# Nanobody variants against A-type ATP synthase subunit C

The target is subunit C (atpC) of the A-type ATP synthase from *Archaeoglobus fulgidus*. The site spans several helices and neighbouring loops, with a mix of charged and nonpolar side chains.

Target sequence: MITMIYKGNRAAWAYIVARTKVMKSRLLKPEDFRKLLNMEFDEIVRYIGETEYKKEIDELGYKFTGPRLLDHALYANLARTYRKLIEVSFGASKFLIMKYLEKWDVWNIINIIRGKMANVQPEVVDDILVPAGERDMDFWKTLLVKDIEEIVKSFEGTPYYEPLSKIGSEDMSKIEDGLYKVYYRELLKLNPSDFAMKLFLDFIKMEIDIRNVKTLLRLKAEDATPDEIMECTIPGGYELTEEELRKLAAMPIDEMIKALEGYWFWNDVQIEGKEVAAVEIEFDKVWIKTISKRASNYPLSILPVLQYIVLKKVEVDNLRVLGWGKYYGLPSEEIERQMVIL

Starting nanobody (VHH): QVQLQESGGGLVQAGGSLRLSCTTSGRTLSTMAFSWFRQAPGEEREFVGAISSSGGRTYYADSVKGRFTISRDNAKNTFYLQMNSLKTEDTAVYYCAAKYRLRAWLSPVEYEYWGQGTQVTVSS

A model of the two together, with the target as the first chain:
């Protein structure tokens, strides 16, 4: 059954890759970020208003100002971009794009529930929703007015119900981790029936490794126990299997760092004298370099599309850090330390 | 299991001062930024101020600038809010919260850990 879904032809891959190249050409370049780092907040908004974000800035500018305008415009543009990618895809490419983008349902669930718990107005939560996954915006807007029990019931019959059913009996951080565990587990159930599916699944497994090494380093720096670390990691990594993670979590941090040198993600990681957050940025850079190289090696596959999806998210994250940092008067070098620029 | 616990709330006259503390238990949160939020009855939870993981950067809502000071003592796993020149509109439940990195997003939805809150009441 799944094998039949993944039997795309070369014309289908060539088409979606060509569309993706056009969209990728509109991404901000490192030189754009160098200019932006020297601007004040209002200048940043004007600069962005002359880019791919023009539509959202123009439409929202009468309703929002300041950092809310920026956040709403960035997330609205992200959602529109991802929905466009789904719209222009078909067959195997559409199936894989939709499965990957389902993580945005997890994002929306988490932020709606967090907003309820913190008594945030529904319209503020609405600013950051990304209707790019399985459910549409009408579904999410319906959840904004429901209480938590009604929200949990809305996911009955889905794999996401299990972690959501534990709200009230477990910490919210464990519920959120559970949702991402479900997302990745369901992706990893896809059958590696051909080379195209293998490329997708390897990408997912490598993404899990990057997520897990960041979790491992953060929690070790916080003196978490090995059991606490294992609770926060995602099963199914490429090289960081559950057994490998358990061994690393049990090590003293200095020994663990030496052991990490043997894994695929350790190329050119610069950790000397850096804080944990700065080391995590290095792994994000390694991830971008790796997906870019693999996409280049397999140019008629899902990999160029996944690369774009990741690069667009990185751009939105960088613009958020930049805009909010400038708005609150952080030094440019502090802002730059939290950005991922290659 | 990480827990945040606020203390130091109470009743104070307008113009007075009060110091809130937030302690962490379980594991240290030395890599996290901390924020104070407050919530008056019938209102949204609002940002009061934040301090970076290193303690080198502090940020305040306009309504409290010059009156409130945030500090942290990583050795004691304690995070402080010194409130001076208190006004009746400062009456609220005060919450401490933590997130992995202090970013430009200061909305409550970004915070991973929350305390239970402590009541501050400012009488005229």
């Amino acid at each position: 059954m799944i094998t039949m879904i993944y039997k795309g032809n070369r014309a289908a891959w060539a088409y979606i890759v060509a569309r993706t190249k056009v969209m990728k050409s509109r991404l901000l370049k490192p030189e754009d970020f160098r200019k932006l780092l020297n601007m004040e907040f209002d200048e940043i908004v004007r600069y962005i208003g002359e880019t791919e974000y023009k539509k959202e800035i123009d439409e929202l500018g009468y309703k929002f100002t300041g950092p809310r305008l920026l956040d709403h415009a960035l997330y609205a543009n992200l959602a529109r971009t991802y929905r466009k990618l789904i719209e222009v895809s078909f067959g195997a490419s559409k199936f894989l794009i939709m499965k990957y983008l389902e993580k945005w349902d997890v994002w929306n669930i988490i932020n709606i529930i967090r907003g309820k718990m913190a008594n945030v107005q529904p319209e503020v939560v609405d600013d950051i929703l990304v209707p790019a996954g399985e459910r549409d915006m009408d579904f999410w807007k319906t959840l904004l007015v429901k209480d938590i029990e009604e929200i949990v019931k809305s996911f009955e019959g889905t794999p996401y119900y299990e972690p959501l059913s534990k709200i009230g009996s477990e910490d919210m951080s464990k519920i959120e981790d559970g949702l991402y565990k479900v997302y990745y587990r369901e992706l990893l159930k896809l059958n590696p029936s051909d080379f195209a599916m293998k490329l997708f699944l390897d990408f997912i497994k490598m993404e899990i490794d990057i997520r897990n090494v960041k979790t491992l380093l953060r929690l070790k720096a916080e003196d978490a126990t090995p059991d606490e670390i294992m609770e926060c990691t995602i099963p199914g990594g490429y090289e960081l299997t559950e057994e490998e993670l358990r061994k690393l979590a049990a090590m003293p941090i200095d020994e663990m760092i030496k052991a990490l040198e043997g894994y695929w993600f350790w190329n050119d990681v610069q950790i000397e004298g850096k804080e944990v957050a700065a080391v995590e940025i290095e792994f994000d850079k390694v991830w971008i370099k790796t997906i870019s190289k693999r996409a280049s090696n397999y140019p008629l596959s899902i990999l160029p599309v996944l690369q774009y999806i990741v690069l667009k998210k990185v751009e939105v994250d960088n613009l958020r850090v930049l805009g909010w940092g400038k708005y609150y008067g952080l030094p440019s070098e502090e802002i730059e330390r939290q950005m991922v620029i290659l | 299991q990480v827990q945040l616990q606020e203390s130091g709330g109470g009743l104070v006259q307008a113009g007075g001062s009060l110091r809130l503390s937030c302690t962490t238990s379980g594991r240290t949160l030395s890599t996290m930024a901390f924020s104070w939020f407050r919530q008056a009855p019938g209102e949204e939870r609002e940002f009061v101020g934040a301090i970076s993981s290193s303690g080198g950067r502090t940020y305040y809502a306009d309504s409290v600038k010059g009156r409130f000071t945030i500090s942290r003592d990583n050795a004691k796993n304690t995070f402080y809010l010194q409130m001076n020149s208190l006004k009746t509109e400062d009456t609220a439940v005060y919450y401490c919260a933590a997130k992995y990195r202090l970013r430009a997003w200061l909305s409550p939805v970004e915070y991973e850990y929350w305390g239970q809150g402590t009541q501050v009441t400012v009488s005229s």

All structures and binding outcomes here are computed rather than measured. Each step changes the baseline, the best design so far, mostly in its binding loops, CDR1, CDR2 and CDR3. Numbering is sequential along each chain and follows no antibody scheme.

## Step 1

Is Tyr59Leu in CDR2, together with Leu106Trp in CDR3, favourable or unfavourable for binding?

Result: Neither; the prediction looks neutral, and the baseline stays.

Leu106 touches target Tyr328, while the larger tryptophan also reaches Val321, Trp324, Gly325 and Leu330. Binder position 59 trades target Leu330 for Glu334. The pose shifts and binder Tyr100 loses its hydrogen bond to target Glu280, which may offset the added packing.

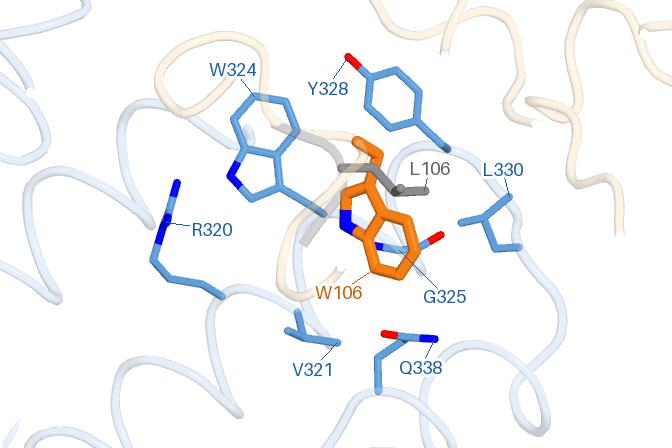
Leu106Trp near target Trp324 and Tyr328, with the old binder overlaid on the new pose, the old side chain gray, the new one orange and target residues blue. Here and below, any dashes link polar atoms that lie close in one sampled model; the discussion ignores those that don't recur across predictions.

## Step 2

Do Thr31Val and Met32Asn in CDR1 make this a better binder?

Result: No, it is predicted to be no different. Neither change is kept.

Valine lacks the hydroxyl of Thr31, and both the hydrogen bond to target Glu222 and the surrounding packing disappear. Position 32 only grazes the target before and after. In the shifted pose, binder Leu29 bonds to target Glu222 through its backbone, perhaps compensating.

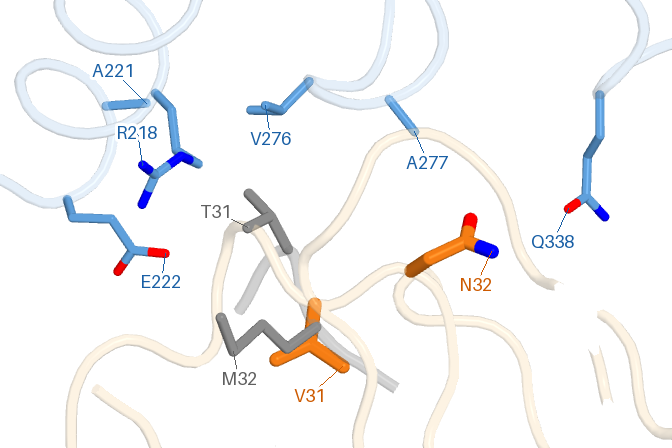
Thr31Val and Met32Asn with target Ala221, Glu222 and Val276.

## Step 3

Will the target be bound less tightly after Met32Phe in CDR1 plus Ala104Lys and Val109Gln in CDR3?

Result: No, about equally tightly in the prediction. The baseline stands.

Phe32 rests against target Glu222, which methionine only brushes. Lys104 keeps the contact with target Trp324 and adds a salt bridge to Asp71. Gln109 gives up valine's nonpolar contact with target Ile128 for packing and a backbone hydrogen bond with Arg114. Gains and losses may cancel.

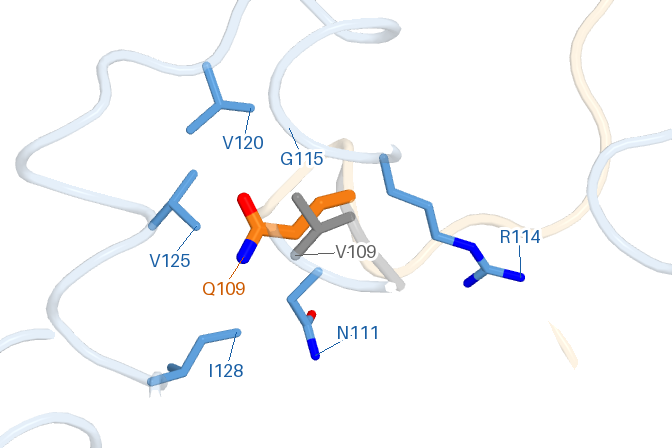
Val109Gln with target Arg114, Val120 and Ile128.

## Step 4

Claim: a variant with Met32Tyr in CDR1 plus Trp105Phe and Leu106Val in CDR3 binds about as well as the baseline. True or false?

Result: False; it is predicted to bind slightly better and becomes the baseline.

Tyr32 turns a marginal contact into a hydrogen bond with target Arg218 and packing against Glu222. The smaller ring at 105 moves from target Arg320 to Leu330, and Val106 touches target Trp324 as well as Tyr328. No single change can be credited.

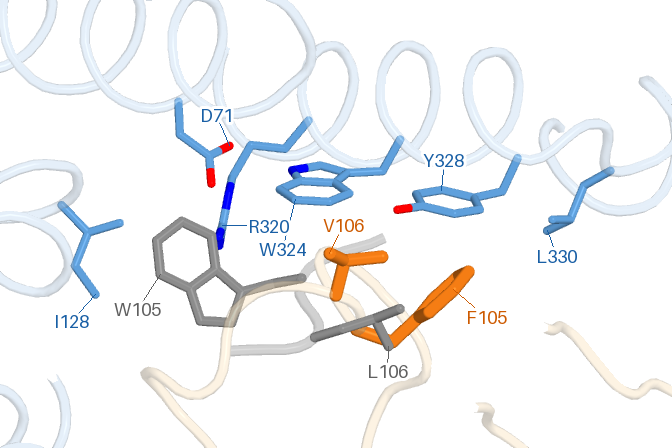
Trp105Phe and Leu106Val with target Arg320, Trp324, Tyr328 and Leu330.

## Step 5

Are Arg101Phe and Tyr113Thr in CDR3 favourable or unfavourable for binding?

Result: Unfavourable, as modelled. Both are dropped.

Phe101 lies against target Ala277 and Glu280 but cannot replace arginine's salt bridge to that glutamate. Thr113 loses tyrosine's faint contact with target Asp171 and Ser173. The missing charge pair is the likelier cause, though it is not tested alone.

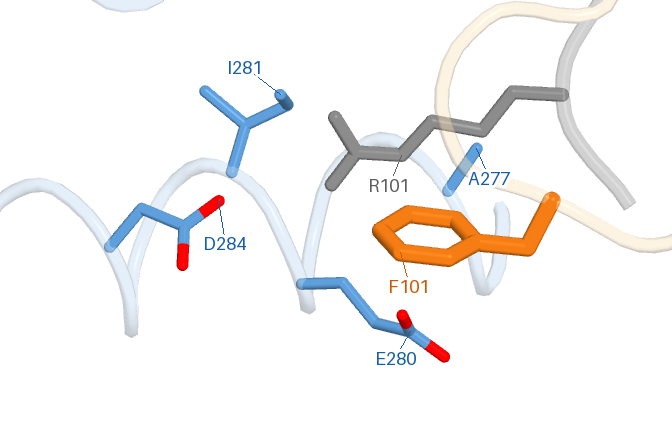
Arg101Phe with target Ala277 and Glu280.

## Step 6

Do Leu29Arg in CDR1 and Tyr111Glu in CDR3 make this a better binder?

Result: No, a worse one by prediction, so the baseline stays.

Leu29 brushes target Glu222, whereas arginine finds no stable partner. Position 111 only skims target Arg114 in either form. These slight contacts do not explain the decline, although binder Tyr59 also loses a hydrogen bond to target Glu334.

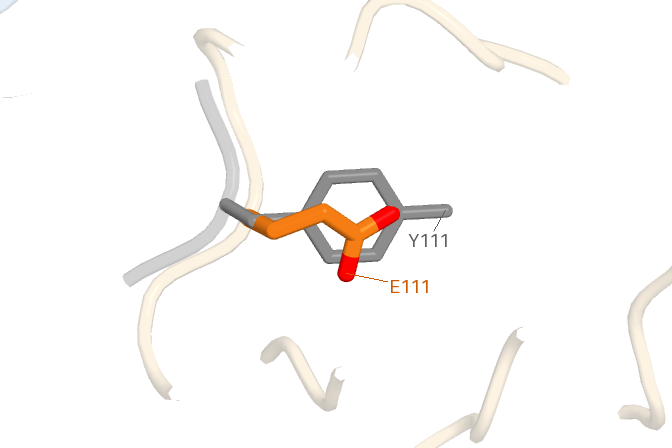
Tyr111Glu, with no target residue near enough to draw.

## Step 7

Will the target be bound less tightly after Arg103Trp in CDR3?

Result: No, it is predicted to be bound more tightly. Trp103 is carried forward.

Arg103 forms a salt bridge with target Asp317 and touches Val321. Tryptophan instead lies against target Leu330, Glu334, Ile335 and Gln338, with a backbone hydrogen bond to Gln338. Covering this partly nonpolar surface with a broad ring seems to outweigh the lost salt bridge.

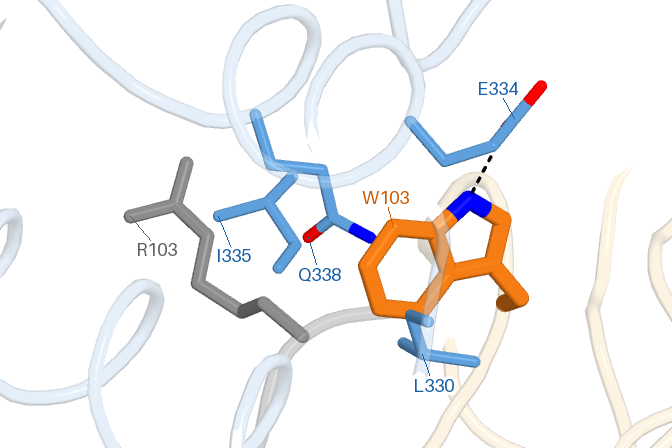
Arg103Trp with target Leu330, Ile335 and Gln338, the old binder overlaid on the new pose.

## Step 8

Claim: the CDR3 variant Ala104Gly and the baseline bind about equally. True or false?

Result: True, according to the prediction. Alanine stays.

In this baseline, Ala104 has no lasting target contact. Glycine gains a backbone hydrogen bond to target Trp324, but binder Phe105 loses its packing on that residue, plausibly an even trade.

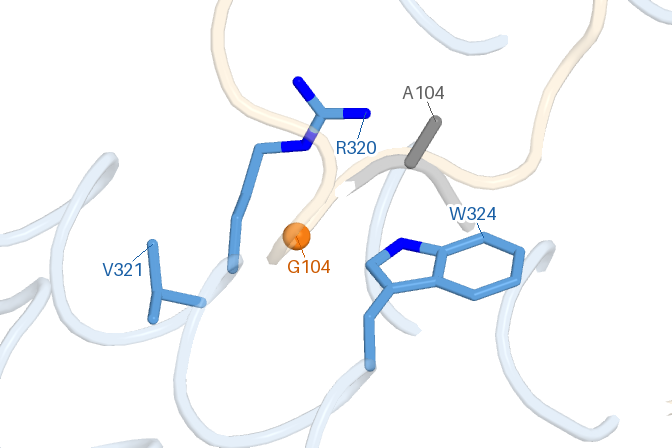
Ala104Gly with target Arg320, Val321 and Trp324, the old binder overlaid on the new pose.

## Step 9

Is Ala104Tyr in CDR3 favourable or unfavourable for binding?

Result: Favourable, as computed. Tyr104 joins the baseline.

Where alanine holds nothing steadily, tyrosine contacts target Val321, Trp324, Gly325, Tyr328, Leu330 and Gln338. It also hydrogen-bonds to Gln338, which binder Trp103 no longer lies against. A ring with a polar tip probably suits this nonpolar patch with its polar edge.

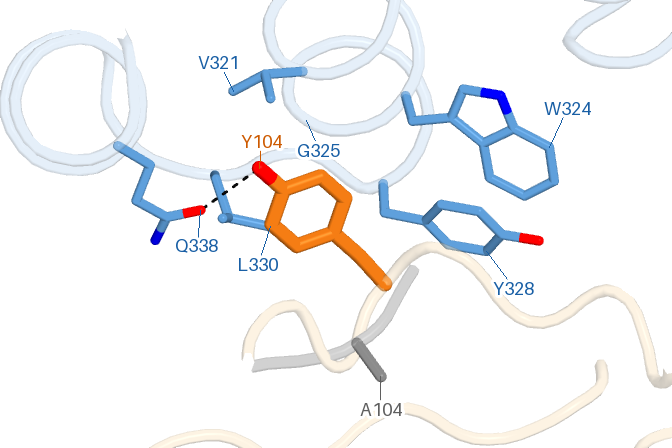
Ala104Tyr with target Val321, Trp324, Tyr328 and Gln338.

## Step 10

Does Arg27Ile in CDR1 make this a better binder?

Result: No, it is expected to be a worse one. Arginine is retained.

Arg27 forms a salt bridge with target Glu222 and also touches Leu219 and Ala224. The shorter, uncharged isoleucine makes no lasting contact. Those interactions appear to be worth more than relief from the nearby positive charge of target Arg218.

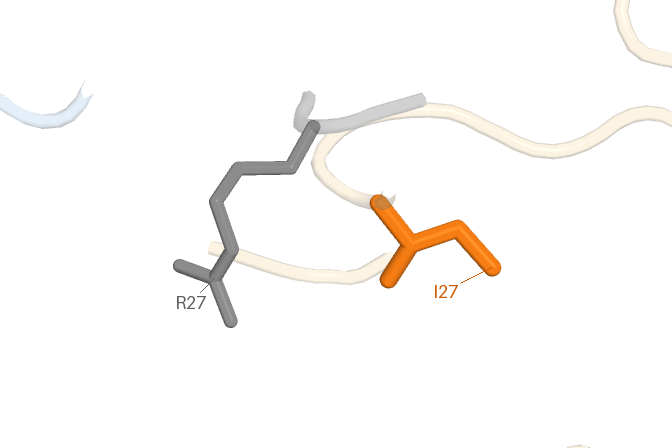
Arg27Ile, with the old binder overlaid on the new pose and no target residue near enough to draw.

## Step 11

Will the target be bound less tightly after Leu102His in CDR3?

Result: No, more tightly in the prediction. His102 is kept.

Leucine sits against target Gln338, while the more polar histidine only grazes that residue and Val321. The contacts do not explain the gain.

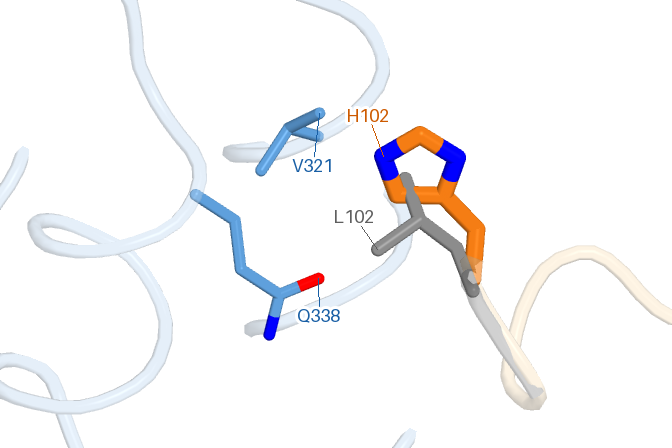
Leu102His with target Val321 and Gln338.

## Step 12

Claim: a variant with Glu110Asp and Tyr111Gln in CDR3 binds about as well as the baseline. True or false?

Result: False; its predicted binding is worse, and it is set aside.

Asp110 keeps the salt bridge to target Arg320, but binder positions 109 and 110 both lose backbone hydrogen bonds to target Arg114. Position 111 remains marginal. The shorter acid may pull the loop out of place, though Gln111 could also contribute.

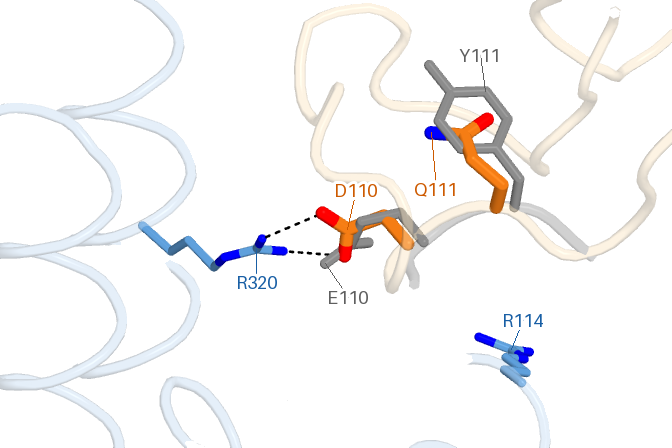
Glu110Asp and Tyr111Gln with target Arg114 and Arg320.

## Step 13

Are Thr28Asn, Thr31Asn and Tyr32Asn in CDR1 favourable or unfavourable for binding?

Result: Neither; together they are predicted to be neutral. The baseline holds.

Asn28 still bonds to the backbone of target Glu222 and adds a hydrogen bond to Asp223. Position 31 loses its bond to target Glu222, while position 32 switches its bond from target Arg218 to Glu222. The polar network seems to rearrange without net gain.

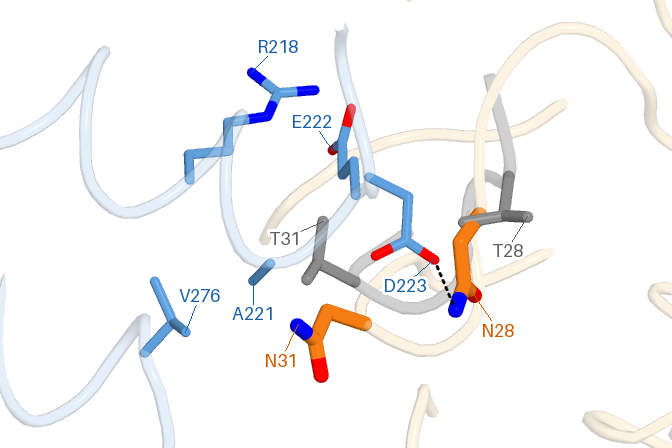
Thr28Asn and Thr31Asn with target Ala221, Glu222 and Asp223.

## Step 14

Do Ser54Lys in CDR2 and Phe105Asp in CDR3 make this a better binder?

Result: No, a far worse one by prediction. Neither change is kept.

Lys54 forms a salt bridge with target Glu275, which serine hardly reaches. In this baseline, Phe105 lies against target Arg320, Val321 and Trp324; aspartate pairs with Arg320 and still touches Trp324 but loses Val321. Binder Arg101 also loses its salt bridge, and binder Tyr104 its hydrogen bond. Placing a charge on a largely nonpolar surface is a likely cost, but the two changes are not separated.

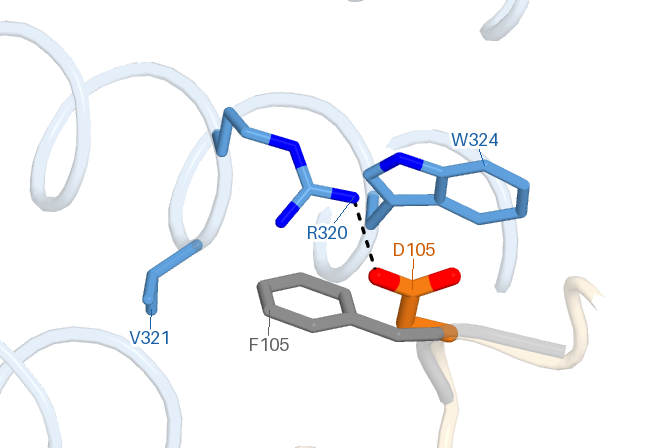
Phe105Asp with target Arg320, Val321 and Trp324.

## Which design ranks best?

The design from step 11 carries Met32Tyr, Leu102His, Arg103Trp, Ala104Tyr, Trp105Phe and Leu106Val. It is predicted to bind far better than the start, with a confidently modelled interface.

Final sequence: QVQLQESGGGLVQAGGSLRLSCTTSGRTLSTYAFSWFRQAPGEEREFVGAISSSGGRTYYADSVKGRFTISRDNAKNTFYLQMNSLKTEDTAVYYCAAKYRHWYFVSPVEYEYWGQGTQVTVSS

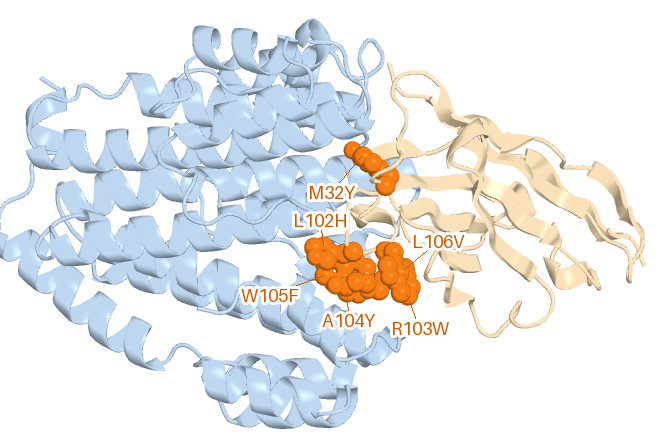
The whole final complex, with the target pale blue, the binder pale orange and side chains that differ from the start as orange spheres.

## What does this target want from a binder?

The predictions favour aromatic CDR3 side chains over target Val321, Trp324, Tyr328 and Leu330. Binder Trp103 and Tyr104 each help as single changes, and Phe105 and Val106 pack alongside them. His102 is also favoured, for unclear reasons.

Around that patch, they favour long, complementary charges: binder Arg27 for target Glu222, binder Arg101 for target Glu280, and binder Glu110 for target Arg320. Of these, only Arg27 is tested alone. Binder positions 28, 31 and 32 appear more tolerant.

They argue against replacing Arg27 with isoleucine and, from paired changes, against removing the charge at 101, shortening Glu110, replacing Tyr111 or putting an acid at 105. Extra contacts alone are a poor guide, since even new salt bridges can accompany a large fall in predicted binding.